Designing a minibinder against nicotinate-nucleotide adenylyltransferase

The target is a protein from Zhouia amylolytica annotated as nicotinate-nucleotide adenylyltransferase, and the sequence used here may be just one domain of it.

Target sequence: MKTFIFGLVFLGFTNLTAAQEVIASVNYDNSSFKSELTTPLKNSEYLSNFDTKNVSEVISDFQKYVANYDLANAKIYTSEDPSIYHISFSEGNNRVEATYNQEGALISCIEKYENVRLPLTISSKIARQYPDWEFNKVHCTIKYVKNSDAIIAYEVAIKKDSKRKTVKYTL

Starting binder, 81 residues: MSPEELLEALADRIAEFVKSGRPPSRVKIDIDGVTVFIQSDGDDVVVEAFDAEGDVIFVLRAPKDKAGDPANWELVYAARQ

Modelled complex:
Amino acid sequence: MKTFIFGLVFLGFTNLTAAQEVIASVNYDNSSFKSELTTPLKNSEYLSNFDTKNVSEVISDFQKYVANYDLANAKIYTSEDPSIYHISFSEGNNRVEATYNQEGALISCIEKYENVRLPLTISSKIARQYPDWEFNKVHCTIKYVKNSDAIIAYEVAIKKDSKRKTVKYTL
Amino acid sequence: MSPEELLEALADRIAEFVKSGRPPSRVKIDIDGVTVFIQSDGDDVVVEAFDAEGDVIFVLRAPKDKAGDPANWELVYAARQ
């Protein structure tokens, strides 16, 4: 009787853990991906938020890799249970935290980039507003949730002699 | 000022930028108030030229390893005359 009770509690715990989150990390190689980009695009809703006016080529290439990630053939994939997949993609200091459903559709995405090309509209504003300042660093943050517009924000560290300032631009 | 004239005026600054691998920087050319930004975009270098009002005049792009020769630069954008 006591052994039966212990076994029942163990089965209860395993049943409560069904449909768990799966976590993985992927190193992105931009040069390798560019040469292999021949598949039809996936996650077009996500990709439709972006163009050459709001993101650099570095960002666009990384986003296409994330959008077309072959979740079904990843080693961490399971078709047996419903799961959500949290995948951290990285290249140098650039990082994308993507959440996929079991069908490979992007549910959400948080992206962080360093020292990427600024949109021309932002460069123009800086040229007008800060004529004698030079760039120190550029950060881009992108937040996406399925069925919503993406939020794209740039933070530009500028300097002039010993003065430092960070200017923020949300597109 | 023509794109070729700008690239010749910036030749040393472009070479230093490509050699250093620095993040985006600003270079001001003392010709009629033209402001120039030199930026990286992956393996490319991008040159953006702005007038005194901050409006874009033109944008040029070249591969970093070929940026020393004006002939390798592509005019990506030009404002109407």

The site joins two stretches of the target. One is Ser56, Glu57 and Val58. The other runs from Asn115 to Val138, through a loop bearing Arg117, a helix presenting Leu120, Ser123, Ser124, Ala127 and Arg128, a loop bearing Asp132, and a strand with Glu134 and Phe135.

All structures and binding outcomes here are computed predictions, and none has been checked by experiment. Each round makes one or more substitutions in the parent, meaning the best binder so far.

Q: Round 1 makes V34R at a binder loop valine that has no lasting contact with the target. Keep or toss, going by predicted binding?

A: Toss; predicted binding worsens. Arg34 finds no steady partner either. Elsewhere, binder Arg26 replaces Gln39 in hydrogen bonding to target Ser123, and binder Tyr77 meets target Leu120. These indirect changes do not clearly explain the loss.

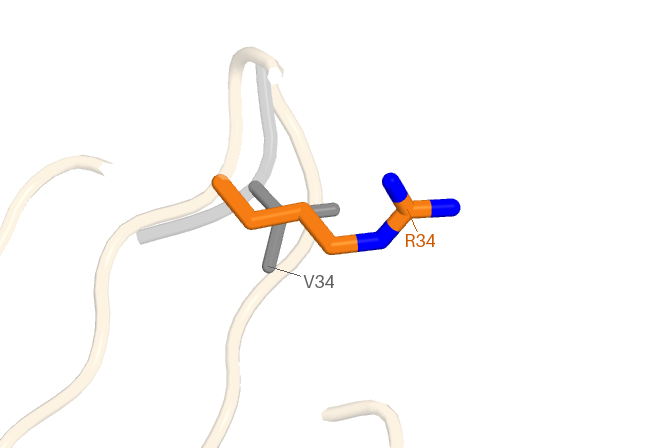
V34R, with no target residue near enough to draw; close-ups show the old side chain in gray, the new one in orange and target residues in blue. Only one of the repeated predictions is pictured each time, with dashes for its possible hydrogen bonds; the discussion ignores those that don't recur across predictions.

Q: Round 2 makes F37Y in the binder's second strand, where Phe37 lies against target Ser123, Ile126, Ala127 and Phe135. How does the variant stack up against the parent on predicted binding?

A: Roughly level, and the parent stays. Tyr37 gives up target Ile126 but hydrogen bonds to the backbone of Ala127, while binder Gln39 loses its bond to target Ser123. The gains and losses may cancel.

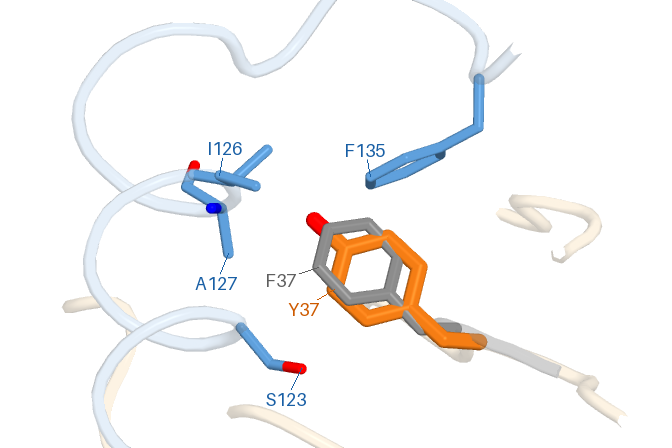
F37Y with target Ser123, Ile126, Ala127 and Phe135.

Q: Round 3 combines S25I, F37V and R61W, all in strands. Ser25 grazes target Phe135, and Phe37 covers that residue and the neighbouring helix. Binder Arg61 forms a salt bridge with target Glu57 but sits near the positive Arg117. Up, down, or flat: predicted binding after these substitutions?

A: Up, and this variant becomes the parent. Ile25 still only grazes target Phe135, Val37 touches Phe135 alone, and Trp61 makes no steady contact. Binder Pro23 now meets target Asn136, and binder Lys28 pairs with target Asp132. A smaller residue at 37 may let the binder settle better, and removing Arg61 may ease repulsion, but no single substitution can be credited.

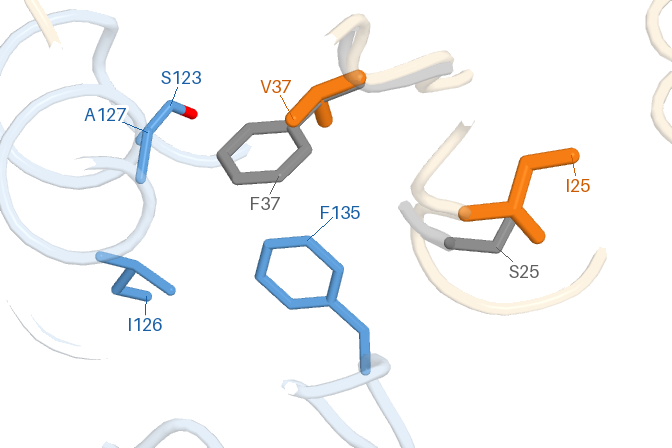
F37V and S25I with target Ser123, Ile126, Ala127 and Phe135.

Q: Round 4 makes V56P in a binder loop, where Val56 rests on target Leu120. Where does the variant land relative to the parent in predicted binding?

A: Above it, so the parent now carries S25I, F37V, V56P and R61W. Pro56 rests on the same leucine, so the contacts alone do not explain the gain. Proline restricts the backbone and may hold the loop in a suitable shape while keeping a nonpolar surface.

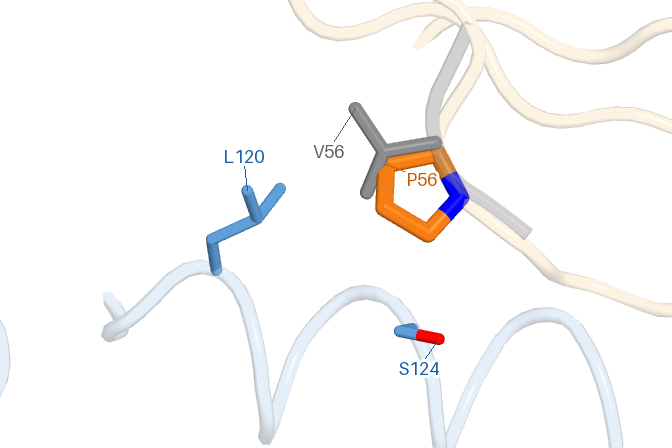
V56P with target Leu120 and Ser124.

Q: Round 5 combines R26I, V34R and V37F. Arg26, in the binder's first strand, lies against target Asp132 and Phe135 and forms salt bridges with Asp132 and Glu134. Binder Val34 has no steady partner, and Val37 touches target Phe135. Keep or toss, on predicted binding?

A: Toss; modelled binding worsens. Ile26 contacts target Leu118 and Phe135 without the salt bridges, Arg34 stays unengaged, and Phe37 reaches target Ser123, Ala127 and Phe135. Despite some gains elsewhere, binder Pro23 and Pro24 lose their hold on the target strand. Any of the substitutions could contribute.

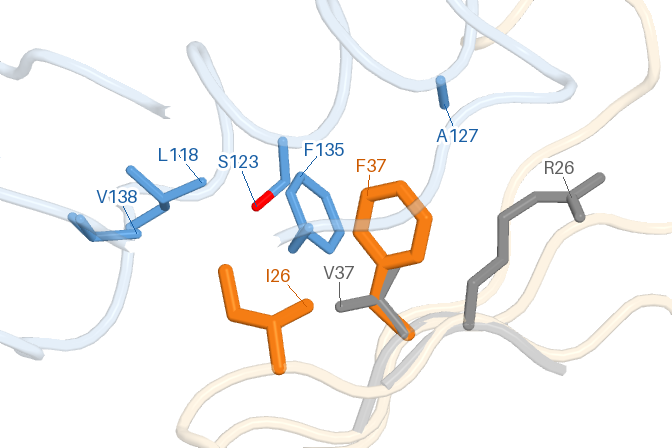
R26I and V37F with target Leu118, Ser123, Ala127, Phe135 and Val138, the parent overlaid on the variant's pose.

Q: Round 6 makes E53D in a binder loop, where Glu53 has a backbone hydrogen bond to target Arg128. How does the variant compare with the parent on computed binding?

A: Roughly level, and it is not carried forward. Asp53 makes the same bond. Shortening the side chain probably matters little because the contact uses the main chain and the charge is unchanged.

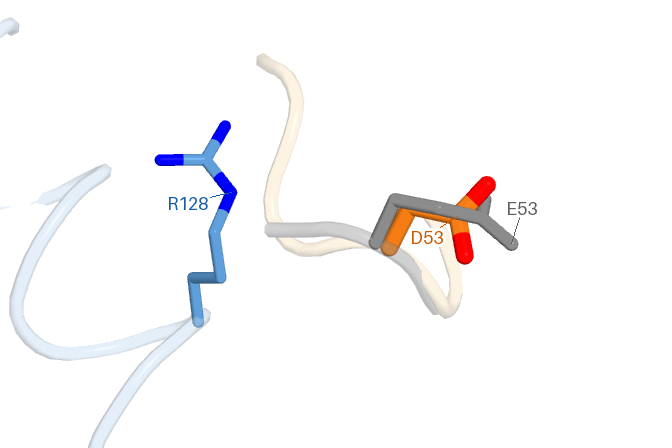
E53D with target Arg128.

Q: Round 7 combines K28R, V37F and S40A. On the binder's strands, Lys28 brushes target Asp132, Val37 touches target Phe135, and Ser40 just reaches target Arg117. Is predicted binding up, down, or flat?

A: Down. Arg28 lies against target Pro131 and hydrogen bonds to the backbone of Tyr130 and Trp133. Binder Phe37 adds contact with target Ser123 and Ala127, while Ala40 remains marginal. As in round 5, binder Pro23 and Pro24 lose target Phe135, Asn136 and Val138. Both rounds restore Phe37, which suggests that its bulk lifts this loop away, although neither tests it alone.

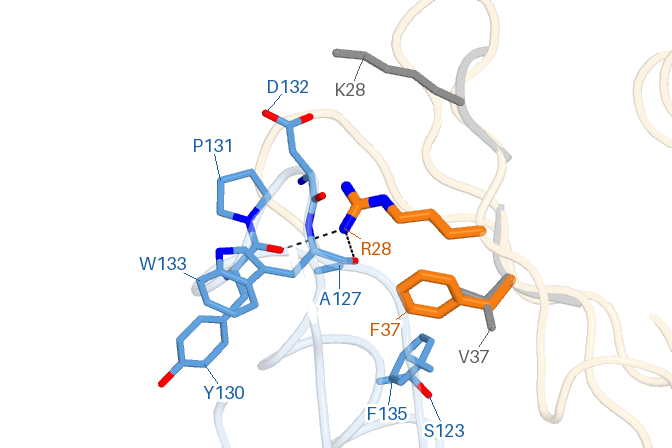
K28R and V37F with target Ser123, Ala127, Tyr130 to Trp133 and Phe135, the parent overlaid on the variant's pose.

Q: Round 8 makes R26I alone, replacing the arginine that lies on target Phe135 and pairs with Asp132 and Glu134. Where does its predicted binding land relative to the parent?

A: Below it. Of those partners, Ile26 keeps only Phe135. A short, branched side chain may lack the reach to replace what arginine provides, which could also account for some of the loss in round 5.

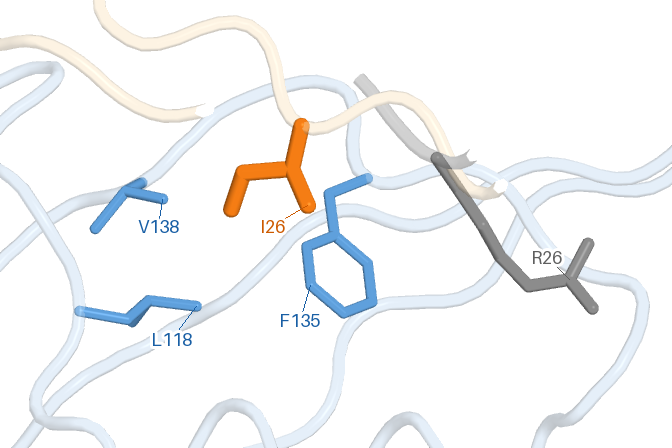
R26I with target Leu118, Phe135 and Val138, the parent overlaid on the variant's pose.

Q: Round 9 makes R26M, replacing the same arginine beside target Asp132, Glu134 and Phe135. Keep or toss, as far as predicted binding goes?

A: Either. Predicted binding is about the same, and the parent retains Arg26. Met26 forms no salt bridges but nestles against target Ile126, Ala127, Pro131 and Phe135. Charge therefore seems dispensable here if a long, flexible side chain supplies enough packing instead.

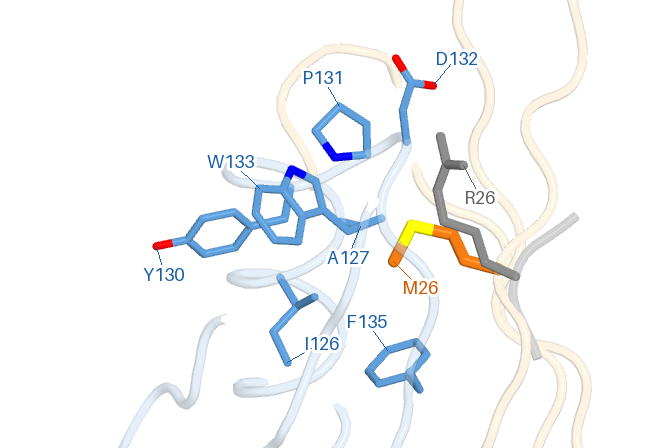
R26M with target Ile126, Ala127, Tyr130 to Trp133 and Phe135.

Q: Round 10 makes D41S in the binder's second strand. Asp41 sits against target Ser56, Glu57 and Arg117, hydrogen bonds to the backbone of Glu57 and Val58, and forms a salt bridge with Arg117, though it is also near Glu57's negative charge. How does the variant stack up on predicted binding?

A: Far behind the parent. Ser41 merely touches target Arg117. The carboxylate apparently ties both stretches of the site together, a benefit that outweighs the nearby like charge. Serine is shorter and neutral, and makes neither link.

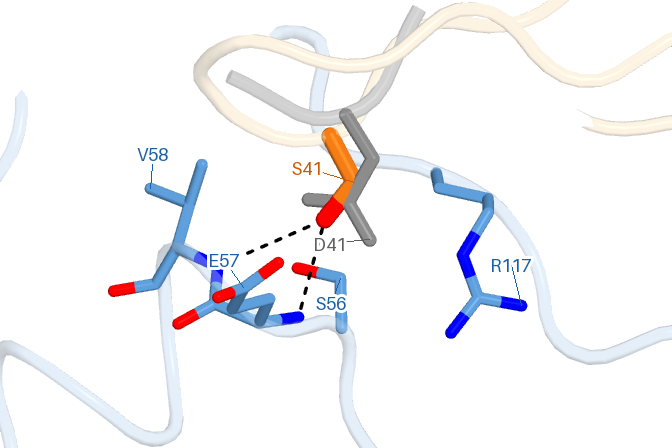
D41S with target Ser56, Glu57, Val58 and Arg117.

Q: Round 11 combines S40E, F50K and E53M. Ser40 skims target Arg117, and Glu53 bonds through its backbone to target Arg128. Phe50, in the binder's third strand, covers target Leu120, Ser123, Ser124 and Ala127. Up, down, or flat for modelled binding?

A: Down, by a lot. Glu40 remains marginal, Lys50 and Met53 have no steady contacts, and the binder shifts position. Binder Gln39 and Pro23 lose contacts too. Replacing a broad aromatic face with a charged chain is the likeliest cause, though F50K is not isolated.

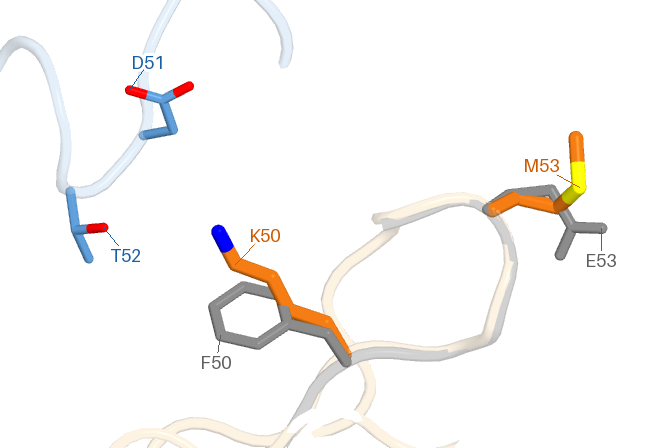
F50K and E53M with target Asp51 and Thr52, the parent overlaid on the variant's pose.

Q: Round 12 makes V46T in the binder's third strand, where Val46 leans on target Arg117. Where does the variant land relative to the parent in predicted binding?

A: Far below it. Thr46 hydrogen bonds to Arg117 instead of packing against it, and binder Asp41 rearranges, gaining hydrogen bonds but losing its packing on target Glu57. The contacts do not readily explain so large a drop. Valine may suit the nonpolar stem of the arginine, whereas a hydroxyl must shed water to sit there.

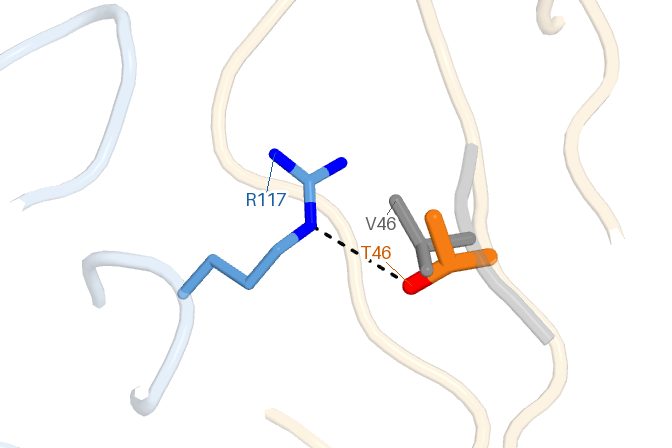
V46T with target Arg117.

Q: Round 13 makes E48R in the same strand. Glu48 lies against target Leu120 and hydrogen bonds to target Ser123. Keep or toss, judging by predicted binding?

A: Toss; predicted binding worsens sharply. The variant cannot be placed reliably on the target, so its contacts are unknown. Arginine may be too long for this central position, and it brings positive charge toward target Arg117.

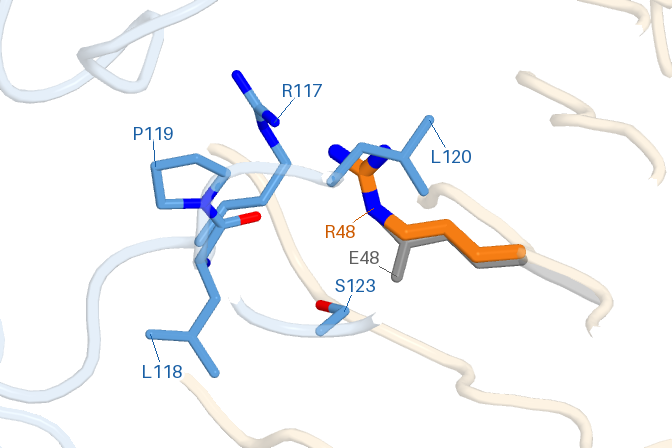
E48R with target Arg117 to Leu120 and Ser123, the variant overlaid on the parent's pose.

Q: Round 14 combines D44N, E48S and P56E. Asp44 sits near the like-charged target Glu57, Glu48 contacts target Leu120 and Ser123, and Pro56 rests on that same leucine. How does the variant measure up to the parent on expected binding?

A: Far behind it, with no dependable bound arrangement to inspect. Shortening residue 48 and charging residue 56 could both spoil the packing around target Leu120, but the effects of the three substitutions cannot be separated.

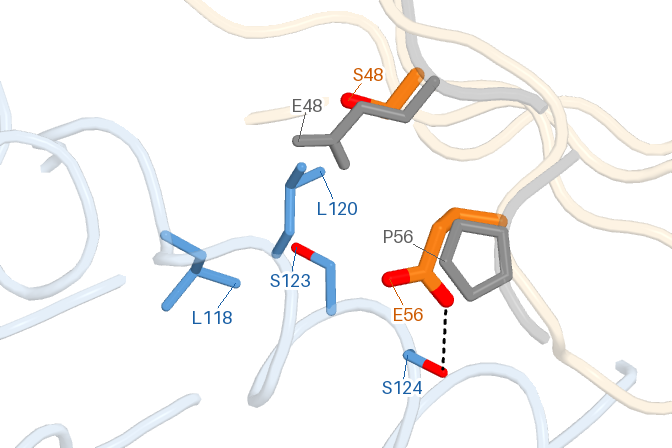
E48S and P56E with target Leu118, Leu120, Ser123 and Ser124.

Q: Round 15 combines D41P, D55E and V59I. Asp41 links target Glu57, Val58 and Arg117. Binder Asp55, in a loop, forms a salt bridge with target Arg128, and Val59, in the binder's fourth strand, touches target Leu120. Does predicted binding go up, go down, or stay flat?

A: It goes down steeply, and the binder's placement is too uncertain to read. Proline removes the carboxylate at 41 and generally fits strands poorly. Given round 10, it is the main suspect, though the other substitutions may contribute.

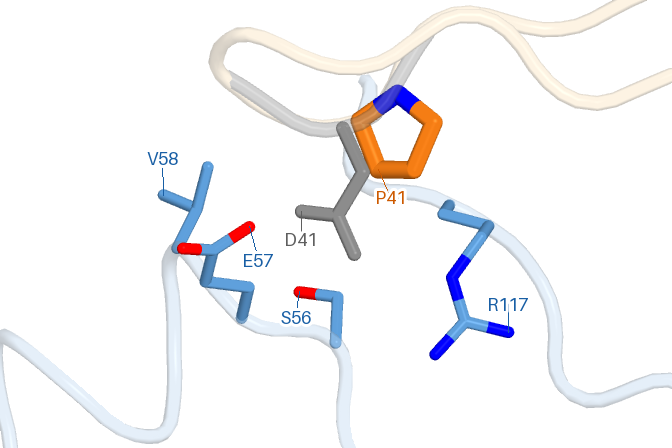
D41P with target Ser56, Glu57, Val58 and Arg117, the variant overlaid on the parent's pose.

Q: Round 16 makes P56K, replacing the loop proline that rests on target Leu120. Where does computed binding land relative to the parent?

A: Far below it. No trustworthy complex emerges to show the new contacts. Lysine plausibly loosens the loop while putting a charge beside a nonpolar target residue.

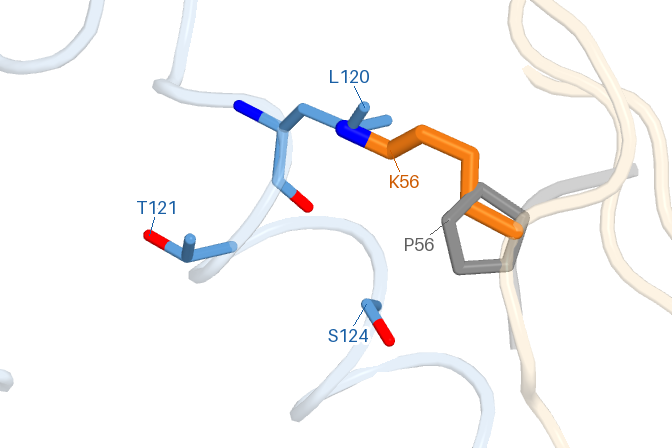
P56K with target Leu120, Thr121 and Ser124, the variant overlaid on the parent's pose.

Q: Round 17 makes D44S in the binder's third strand, where Asp44 sits near the negative charge of target Glu57. Keep or toss, on predicted binding?

A: Either. Predicted binding is essentially unaffected, and the parent stays. Ser44 only brushes Glu57, so the repulsion it removes is probably weak.

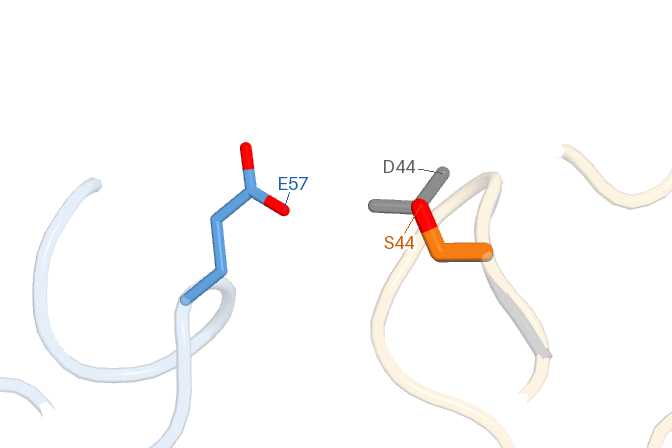
D44S with target Glu57.

The best design overall is the one from round 4, carrying S25I, F37V, V56P and R61W. Its interface is modelled with confidence, and its predicted binding is far better than that of the starting binder.

Final sequence: MSPEELLEALADRIAEFVKSGRPPIRVKIDIDGVTVVIQSDGDDVVVEAFDAEGDPIFVLWAPKDKAGDPANWELVYAARQ

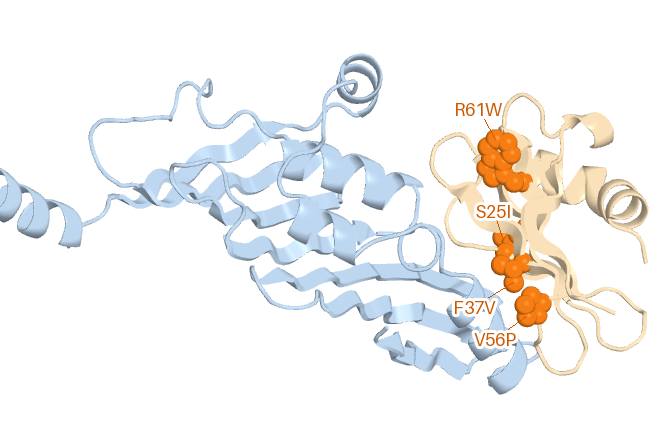
The final complex, with the target in pale blue, the binder in pale orange and the side chains that differ from the start as orange spheres.

The predictions favor a binder that surrounds target Leu120 and its helix with nonpolar surface, supplied by an aromatic Phe50, a rigid Pro56 and Val59. Beside that patch they favor precisely placed polar groups. Binder Gln39 and Glu48 hydrogen bond to target Ser123, while binder Asp41 joins target Arg117 to the backbone of Glu57 and Val58, with the binder's nonpolar Val46 alongside.

Near target Phe135, the predictions favor a long side chain at binder position 26, either arginine or methionine, and more tentatively a small one at 37. Binder positions 44 and 53 tolerate the modest changes tried singly. The substitutions to avoid are those that remove the carboxylate at 41 or place threonine at 46, arginine at 34 or 48, lysine at 56 or isoleucine at 26, and probably those that give up the aromatic ring at 50.